# Varying an antibody Fv against the ribosomal silencing factor RsfS

The target is the ribosomal silencing factor RsfS from Erysipelothrix. None of these antibodies has been made or assayed; all structures and outcomes are computed.

Target sequence: MELLELIKKTMEDKKAHDVVVVDFKNTSPICDYFVICDASNARQVNAISEAIDEAVSKQGYAIRRSDSKTDSPWILLDAGDVVAHVFLTEERQRYNLEKLYAEYISQ

Starting design: VH: QVQLQQSGPRLVRPSQTLSLTCAISGDSINDGWVLWSWIRQSPSRGLEWLGRTSARRPGANDYAVSVKSRITVNPDTSRNQFTLQLNSVTPEDTALYYCARNPGGLRSGVPPYFAYWGQGTLVTVSS VL: QSALTQPASVSGSPGQSITISCTGTSSDGGYIGPVNWYQQHPDKAPKVLLYEDYKRPSGVSSRFSGSKSGNTASLTISGLQAEDQADYHCSSQISGNTIVFGGGTKLTVL

Structure prediction before any mutation:
């Protein structure tokens, strides 16, 4: 399973809200994709993040997590070509990465 | 302890290429969590971010729209430095040029901030 | 024209509070990402005061505070002191991967 689809599926299986893909179309010095979601509370944010870490690691990809705290309102998971963003809902609304990267989001 | 040391010519003729180098000490250009930027400052335009690079993806840089057709920023991992090349310069490119470190561009603070700056190089574009 | 608008200058007397604004003017309704604030004294590189709208790096005085409402960020300096006389720049990411700076604000301490 491709890395992007693995992360999207993991988010969906963990009932993450509103999964959005940012496709940089090879223009970014960071990655090919962001995948963005949110959850209602910090336990769910942490649970989704742990599930992504486990799923990506089991497929043999390197992955690094920005914050190991279980109450973080925003966790970034760097899987190389794909970077996942798992937010607490209010934190997602405040940063509004979708607005920032709107030109890279299909539909 | 991180220090950025700039070098390069201070006078460049119109239509030529402006080239600057930023040497890094106390950190490694190979840190995939860090991006490296060039920023310039002039009285008329203030601070102007030009572009950034990383060793992570050396061919896929971010450049400001205003210079995108003329700019190249490259890492040099063997010398722990990065470079700026700005082609076809005009007197409007006269400015104080800075290199800067973008720590944590891939961490919780998605928009980067510039904690470490080079000393600045005043480049004059004149005949 | 910068996508971030700041007043050209502000002034205040020692002990007062002043506020410097930074407003997005881009075509997407003026949206701005998280805002960083820099202080710049003459002949020196800018120094970060605040990041992500309100967060203060270690060693920055609590007299500096920040907020953002809609597309306008604000830097507030309380208990104004003579050494606060400097240029102040906001920066943000607007669209895509572009980083922008505001035009800068010269603070004069009277």

Numbering is sequential along each chain. Antibody residues are labelled VH or VL, and all others belong to the target.

In the starting design, CDR-H2 lies against a target loop around Pro29 and Ile30. VH Arg56 forms a salt bridge with Asp78, and VH Arg57 pairs with Asp32 and Asp81. VH Trp33 rests on Arg64, Ser66, Leu76 and Asp78, while CDR-H3 reaches Ile30 and Trp74. The VL loops cover a largely helical stretch from Tyr95 to Tyr101.

## Trial 1: VH V34A + VL Y31F

VH Val34 in CDR-H1 has no lasting target contact. VL Tyr31 in CDR-L1 hydrogen-bonds to the Tyr95 backbone and lies against Asn96, Lys99 and Leu100. The variant's predicted affinity is far higher than the starting design's, making it the current lead.

VL Phe31 loses the hydrogen bond but keeps Lys99 and Leu100. VH Ala34 stays off the target, while CDR-H3 gains contacts with Arg65, Ser66 and His85. The loops may settle differently, though neither substitution can be credited alone.

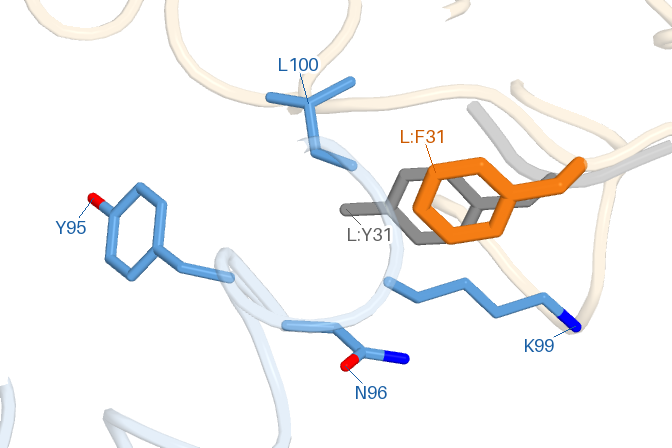
VL Y31F is shown with the old side chain gray, the new one orange, and target Tyr95, Asn96, Lys99 and Leu100 blue. Throughout, dashed lines are the polar contacts of just the one model drawn; some don't hold up in repeat predictions, and the text doesn't count them.

## Trial 2: VH P111I

VH Pro111 in CDR-H3 does not engage the target consistently. In the model, the variant looks like a better binder than the current lead and replaces it.

VH Ile111 meets Trp74 and Tyr95. VH Arg107 trades Ser66 and Leu76 for a hydrogen bond to Tyr95, and VH Trp33 leaves Leu76. A branched hydrophobic side chain probably suits these aromatic rings, and removing proline may also free the loop.

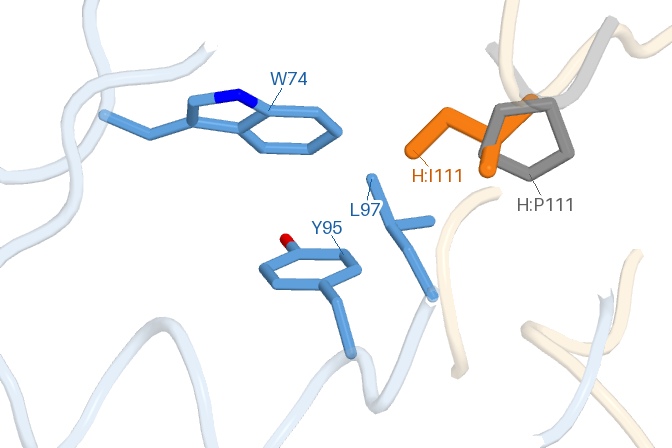
VH P111I is shown with target Trp74, Tyr95 and Leu97.

## Trial 3: VH A60V + VL N97I

VH Ala60 in CDR-H2 grazes the loop from Asn26 to Pro29, and VL Asn97 in CDR-L3 rests on Tyr101. The predicted binding outcome is a wash, so the current lead stays.

VH Val60 sits against Thr27, Ser28 and Pro29, while VL Ile97 only brushes Tyr104. VH Leu35 loses Pro29 and VH Arg57 loses its bond to the Ser28 backbone, which may offset the new packing.

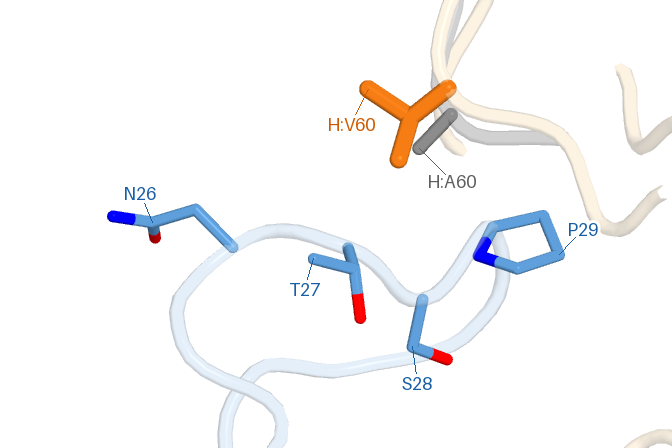
VH A60V is shown beside target Asn26 to Pro29.

## Trial 4: VH A60P

Proline replaces VH Ala60 at the edge of the same loop. Computed affinity is about the same as that of the current lead, which is retained.

VH Pro60 contacts Thr27, and VL Ser95 gains a hydrogen bond to Glu103. The neighboring contacts with Pro29 and Ser28 are lost again, suggesting another even exchange.

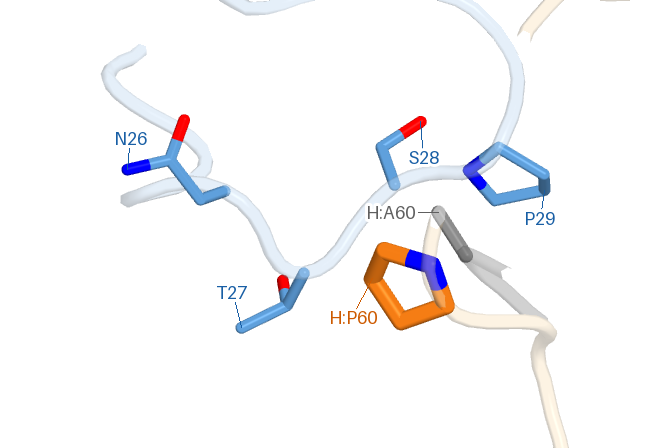
VH A60P is shown beside target Asn26 to Pro29.

## Trial 5: VL N97T

VL Asn97, which lies on Tyr101, becomes threonine. The modelled variant looks neither better nor worse than the current lead and is set aside.

VL Thr97 lies on Tyr104 instead, and one tyrosine contact seems to be worth about as much as the other.

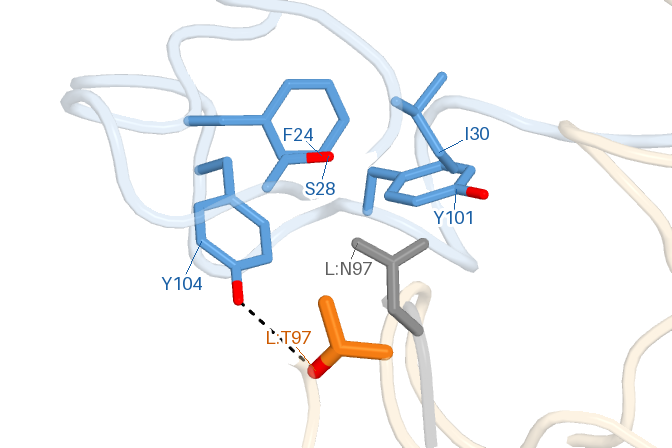
VL N97T is shown with target residues including Tyr101 and Tyr104.

## Trial 6: VH L106I + VL P34V

VH Leu106 in CDR-H3 covers Ser66, Leu76 and Asp78, and VL Pro34 in CDR-L1 touches Tyr95. Against the current lead, predicted binding is a draw, and neither substitution is kept.

Both new residues retain those partners. VH Ile106 adds Val83, and VL Asn97 bonds to Tyr104. Similar nonpolar side chains appear to do much the same job here.

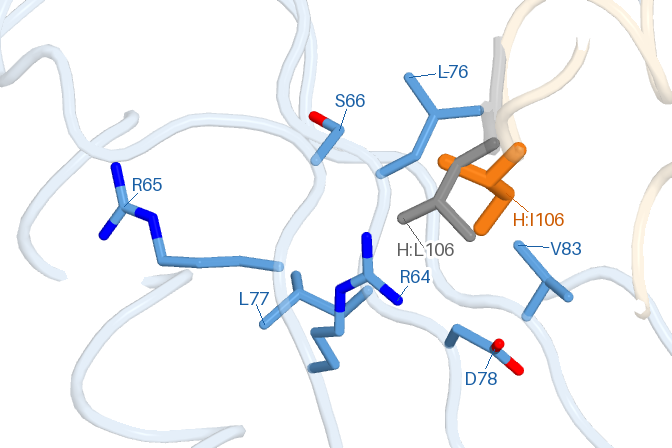
VH L106I is shown with target residues including Ser66, Leu76, Asp78 and Val83.

## Trial 7: VL D53N + VL Y54F

In CDR-L2, VL Asp53 forms a salt bridge with Arg94, and VL Tyr54 leans on the same residue. Expected affinity roughly matches that of the current lead, which stays.

Neither replacement holds on to Arg94. These contacts may contribute little, as is common when water competes for a salt bridge.

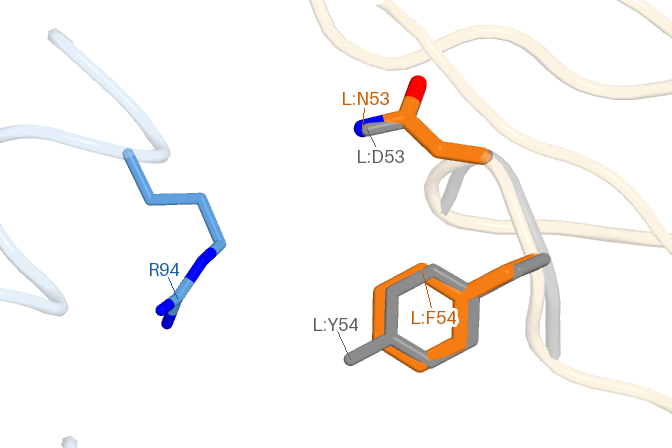
VL D53N + VL Y54F is shown with target Arg94.

## Trial 8: VH A60Y

VH Ala60, in faint contact with Asn26 to Pro29, becomes a much larger tyrosine. The variant is predicted to bind about as well as the current lead and is not adopted.

The ring covers that whole stretch, and hydrogen bonds form elsewhere with the Cys31 backbone and Glu103. However, VH Leu35 loses Pro29 and VH Arg57 loses its salt bridge with Asp81. Each larger residue tried here seems to gain contact at its neighbors' expense.

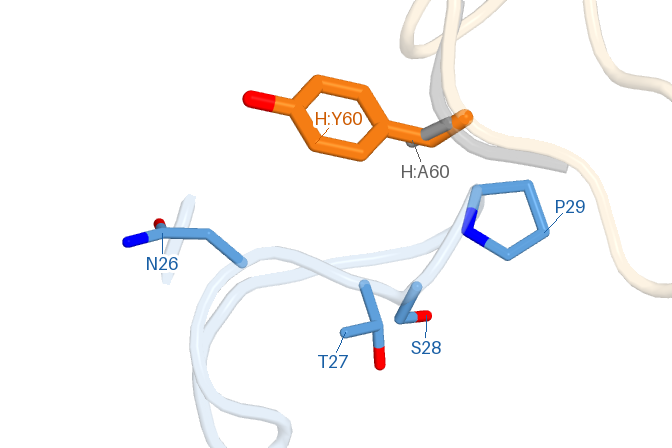
VH A60Y is shown beside target Asn26 to Pro29.

## Trial 9: VH R56Y + VL P34G

VH Arg56 pairs with Asp78 and hydrogen-bonds to the backbones of Ile30 and Gly80, while VL Pro34 rests on Tyr95. The computed binding outcome is a loss, so the current lead stands.

VH Tyr56 merely skims Ile30, and VL Gly34 loses Tyr95. Removing the arginine's polar network is a plausible cause, although the flexible glycine may share the blame.

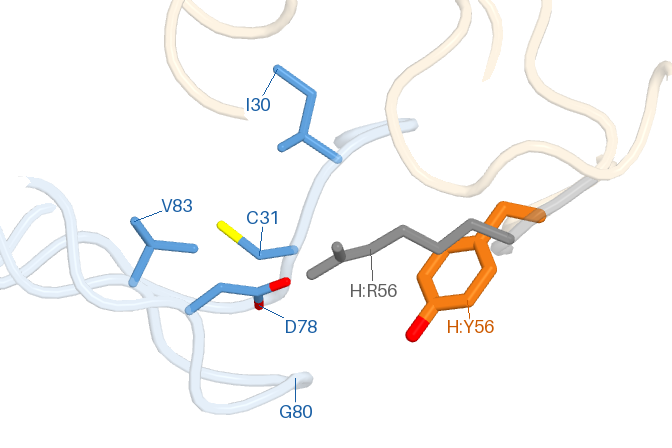
VH R56Y is shown with target residues including Ile30, Asp78 and Gly80.

## Trial 10: VL K55W

VL Lys55 in CDR-L2 only just reaches Tyr95. Predicted affinity is essentially that of the current lead, which is kept.

VL Trp55 touches Tyr95 just as lightly, so this position is probably too peripheral for a large ring to help.

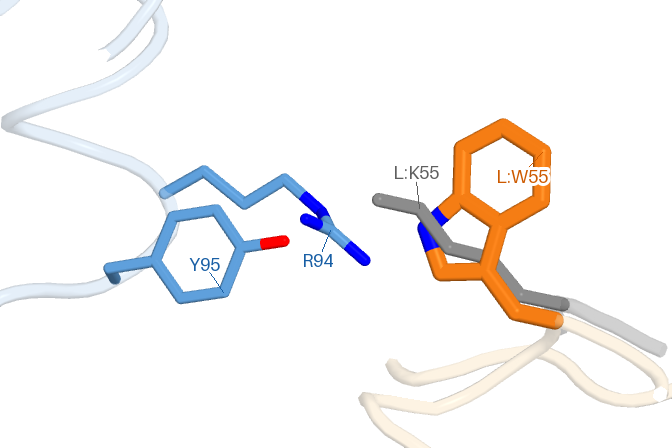
VL K55W is shown with target Arg94 and Tyr95.

## Trial 11: VH R57D + VH G109F

VH Arg57 lies along Pro29, Ile30 and Cys31, bonds to the Ser28 backbone, and pairs with Asp32 and Asp81. VH Gly109 in CDR-H3 grazes Ile30. In the model, the variant looks like a worse binder than the current lead and is dropped.

VH Asp57 keeps only Pro29. VH Phe109 meets Pro29 and Ile30, while other shifts cost VH Trp33 its hydrogen bond to Asp78. A negative charge near the target's aspartates is the likeliest problem, though the substitutions are not separated here.

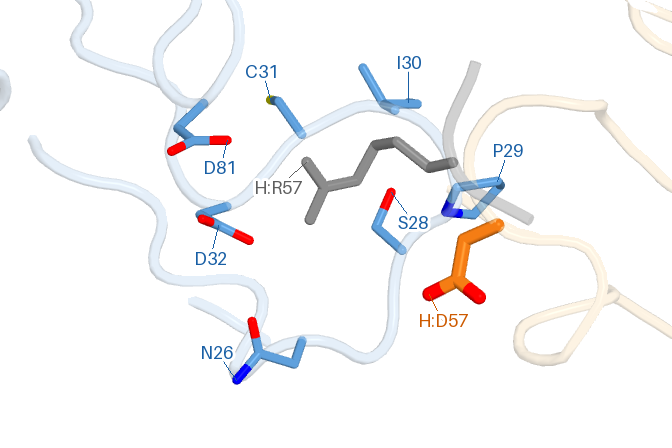
VH R57D is shown with target residues including Pro29, Asp32 and Asp81.

## Trial 12: VL N97L

Leucine replaces VL Asn97 against Tyr101. The predicted result for binding is a wash, leaving the current lead in place.

VL Leu97 keeps Tyr101 and adds Phe24 and Ser28, and VL Ser95 bonds to Glu103. The contacts do not explain why no benefit follows.

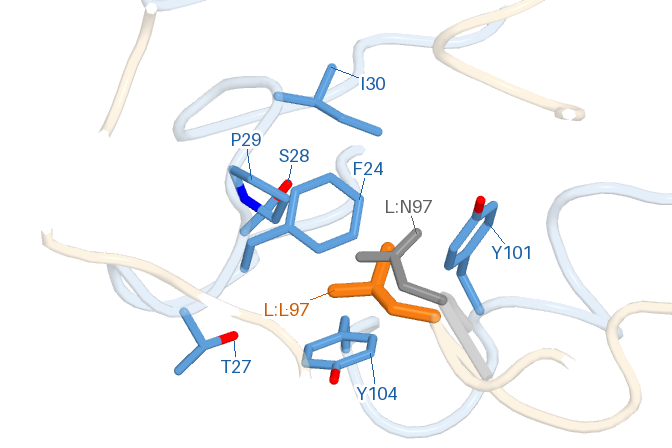
VL N97L is shown with target residues including Phe24, Ser28 and Tyr101.

## Trial 13: VH R56I + VL G33L

VH Arg56 links Asp78 with the Ile30 and Gly80 backbones, and VL Gly33 in CDR-L1 brushes Leu100. Computed affinity is lower than the current lead's, and the pair is discarded.

VL Leu33 settles on Leu100, but VH Ile56 has no stable partner. As in trial 9, the lost arginine network is the probable cause, although again a second substitution is present.

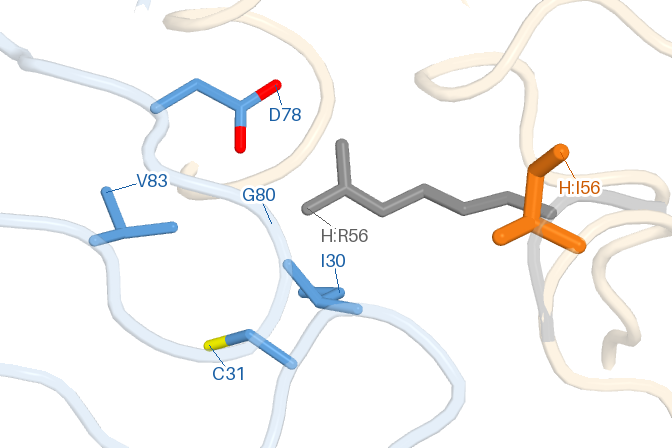
VH R56I is shown with target residues including Ile30, Asp78 and Gly80.

## Trial 14: VH R57Y + VL D28Q

VH Arg57 spans Ser28 to Asp32 and reaches Asp81, whereas VL Asp28 in CDR-L1 has no regular contact. The variant is predicted to be neither stronger nor weaker than the current lead, which remains.

VH Tyr57 gives up the salt bridges but still covers Pro29, Ile30 and Cys31, and it hydrogen-bonds to Asp81. VL Gln28 hardly reaches Lys99. This suggests that VH position 57 can do without positive charge if packing and a polar link survive.

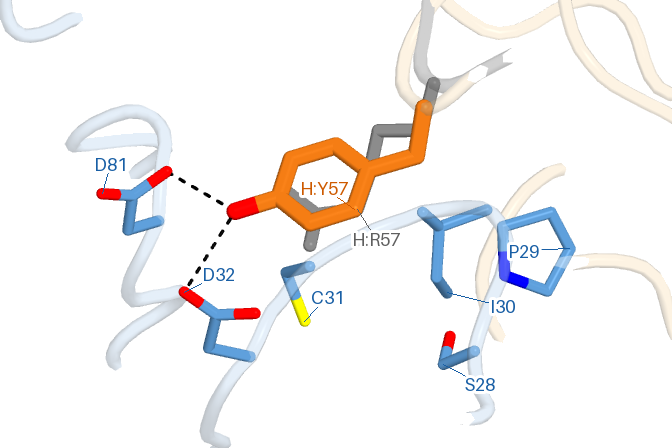
VH R57Y is shown with target Ser28 to Asp32 and Asp81.

## Trial 15: VH G109F + VL Y54W

VH Gly109 skims Ile30, and VL Tyr54 leans on Arg94. The predicted binding outcome is a gain, and this variant becomes the current lead.

VH Phe109 presses against Ile30, while VL Trp54 loses Arg94. VH Trp33 exchanges Ile30 and Val83 for Arg64, and VH Leu106 adds Leu77. Covering hydrophobic Ile30 with a ring plausibly helps, but the tryptophan could act indirectly. The result also suggests that VH R57D drives the loss in trial 11.

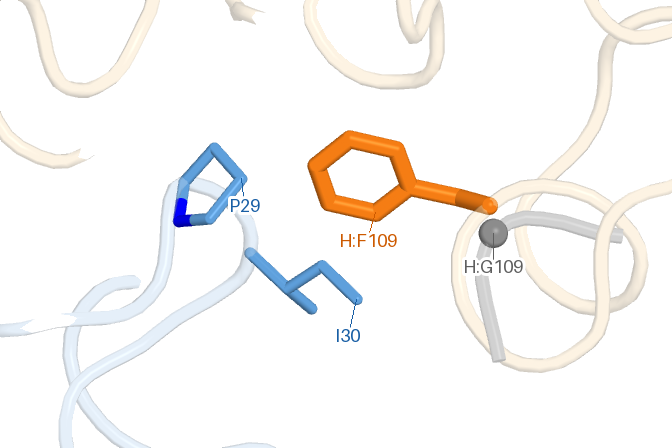
VH G109F is shown with target Pro29 and Ile30.

## Trial 16: VH R57G + VL I94Y

VH Arg57 still engages Ser28 to Asp32 and Asp81, and VL Ile94 in CDR-L3 lightly touches Leu100. Expected affinity falls below that of the current lead, which is retained.

VH Gly57 loses these contacts, and VL Tyr94 adds nothing at Leu100. Neighboring VH Arg56 now leans on Ile30 but loses its backbone hydrogen bonds. Glycine probably both removes useful packing and loosens CDR-H2.

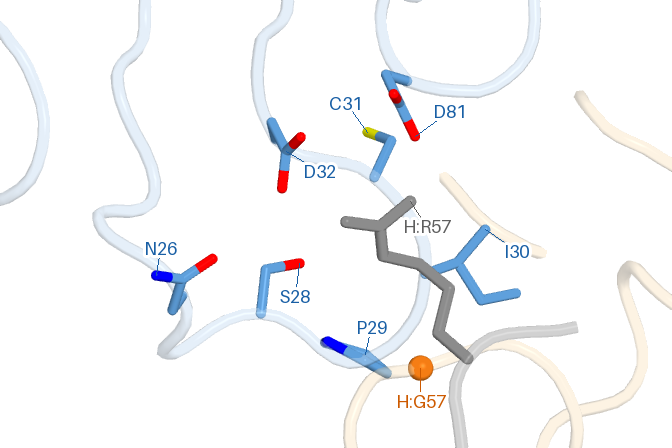
VH R57G is shown with target residues including Pro29, Ile30, Asp32 and Asp81.

## The final design

The variant from trial 15 ranks best overall, with predicted binding far better than the start's and a confidently modelled interface. It carries VH V34A + VH G109F + VH P111I + VL Y31F + VL Y54W.

Final design: VH: QVQLQQSGPRLVRPSQTLSLTCAISGDSINDGWALWSWIRQSPSRGLEWLGRTSARRPGANDYAVSVKSRITVNPDTSRNQFTLQLNSVTPEDTALYYCARNPGGLRSFVIPYFAYWGQGTLVTVSS VL: QSALTQPASVSGSPGQSITISCTGTSSDGGFIGPVNWYQQHPDKAPKVLLYEDWKRPSGVSSRFSGSKSGNTASLTISGLQAEDQADYHCSSQISGNTIVFGGGTKLTVL

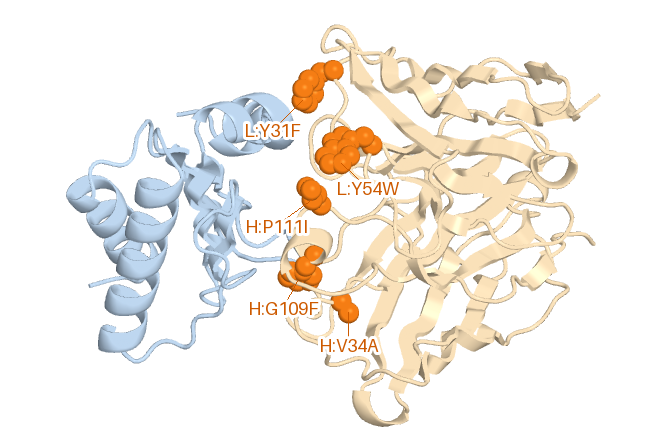
The final complex is shown with the target pale blue, the antibody pale orange, and side chains that differ from the start as orange spheres.

## What this target wants from a binder

At the acidic patch, the predictions favor keeping VH Arg56, which ties Asp78 to the Ile30 and Gly80 backbones. VH position 57 suits a large side chain, arginine or tyrosine, that covers Pro29 to Cys31 and offers Asp81 a polar partner.

In CDR-H3 they favor hydrophobic packing, most clearly VH Ile111 against Trp74. VH Phe109 on Ile30 is supported only as part of a pair, as are VH Ala34, VL Phe31 and VL Trp54. On the helical side, VL Phe31 covers Lys99 and Leu100. VL Glu52, VL Gln93 and VL Gly96, none of them varied here, hydrogen-bond to Tyr95, Tyr101 and the Leu100 backbone respectively.

The predictions argue against tyrosine or isoleucine at VH position 56 and aspartate or glycine at VH position 57, though each appears only alongside another substitution. They show no reward for extra bulk at VH position 60 or VL position 55, or for a more hydrophobic residue at VL position 97.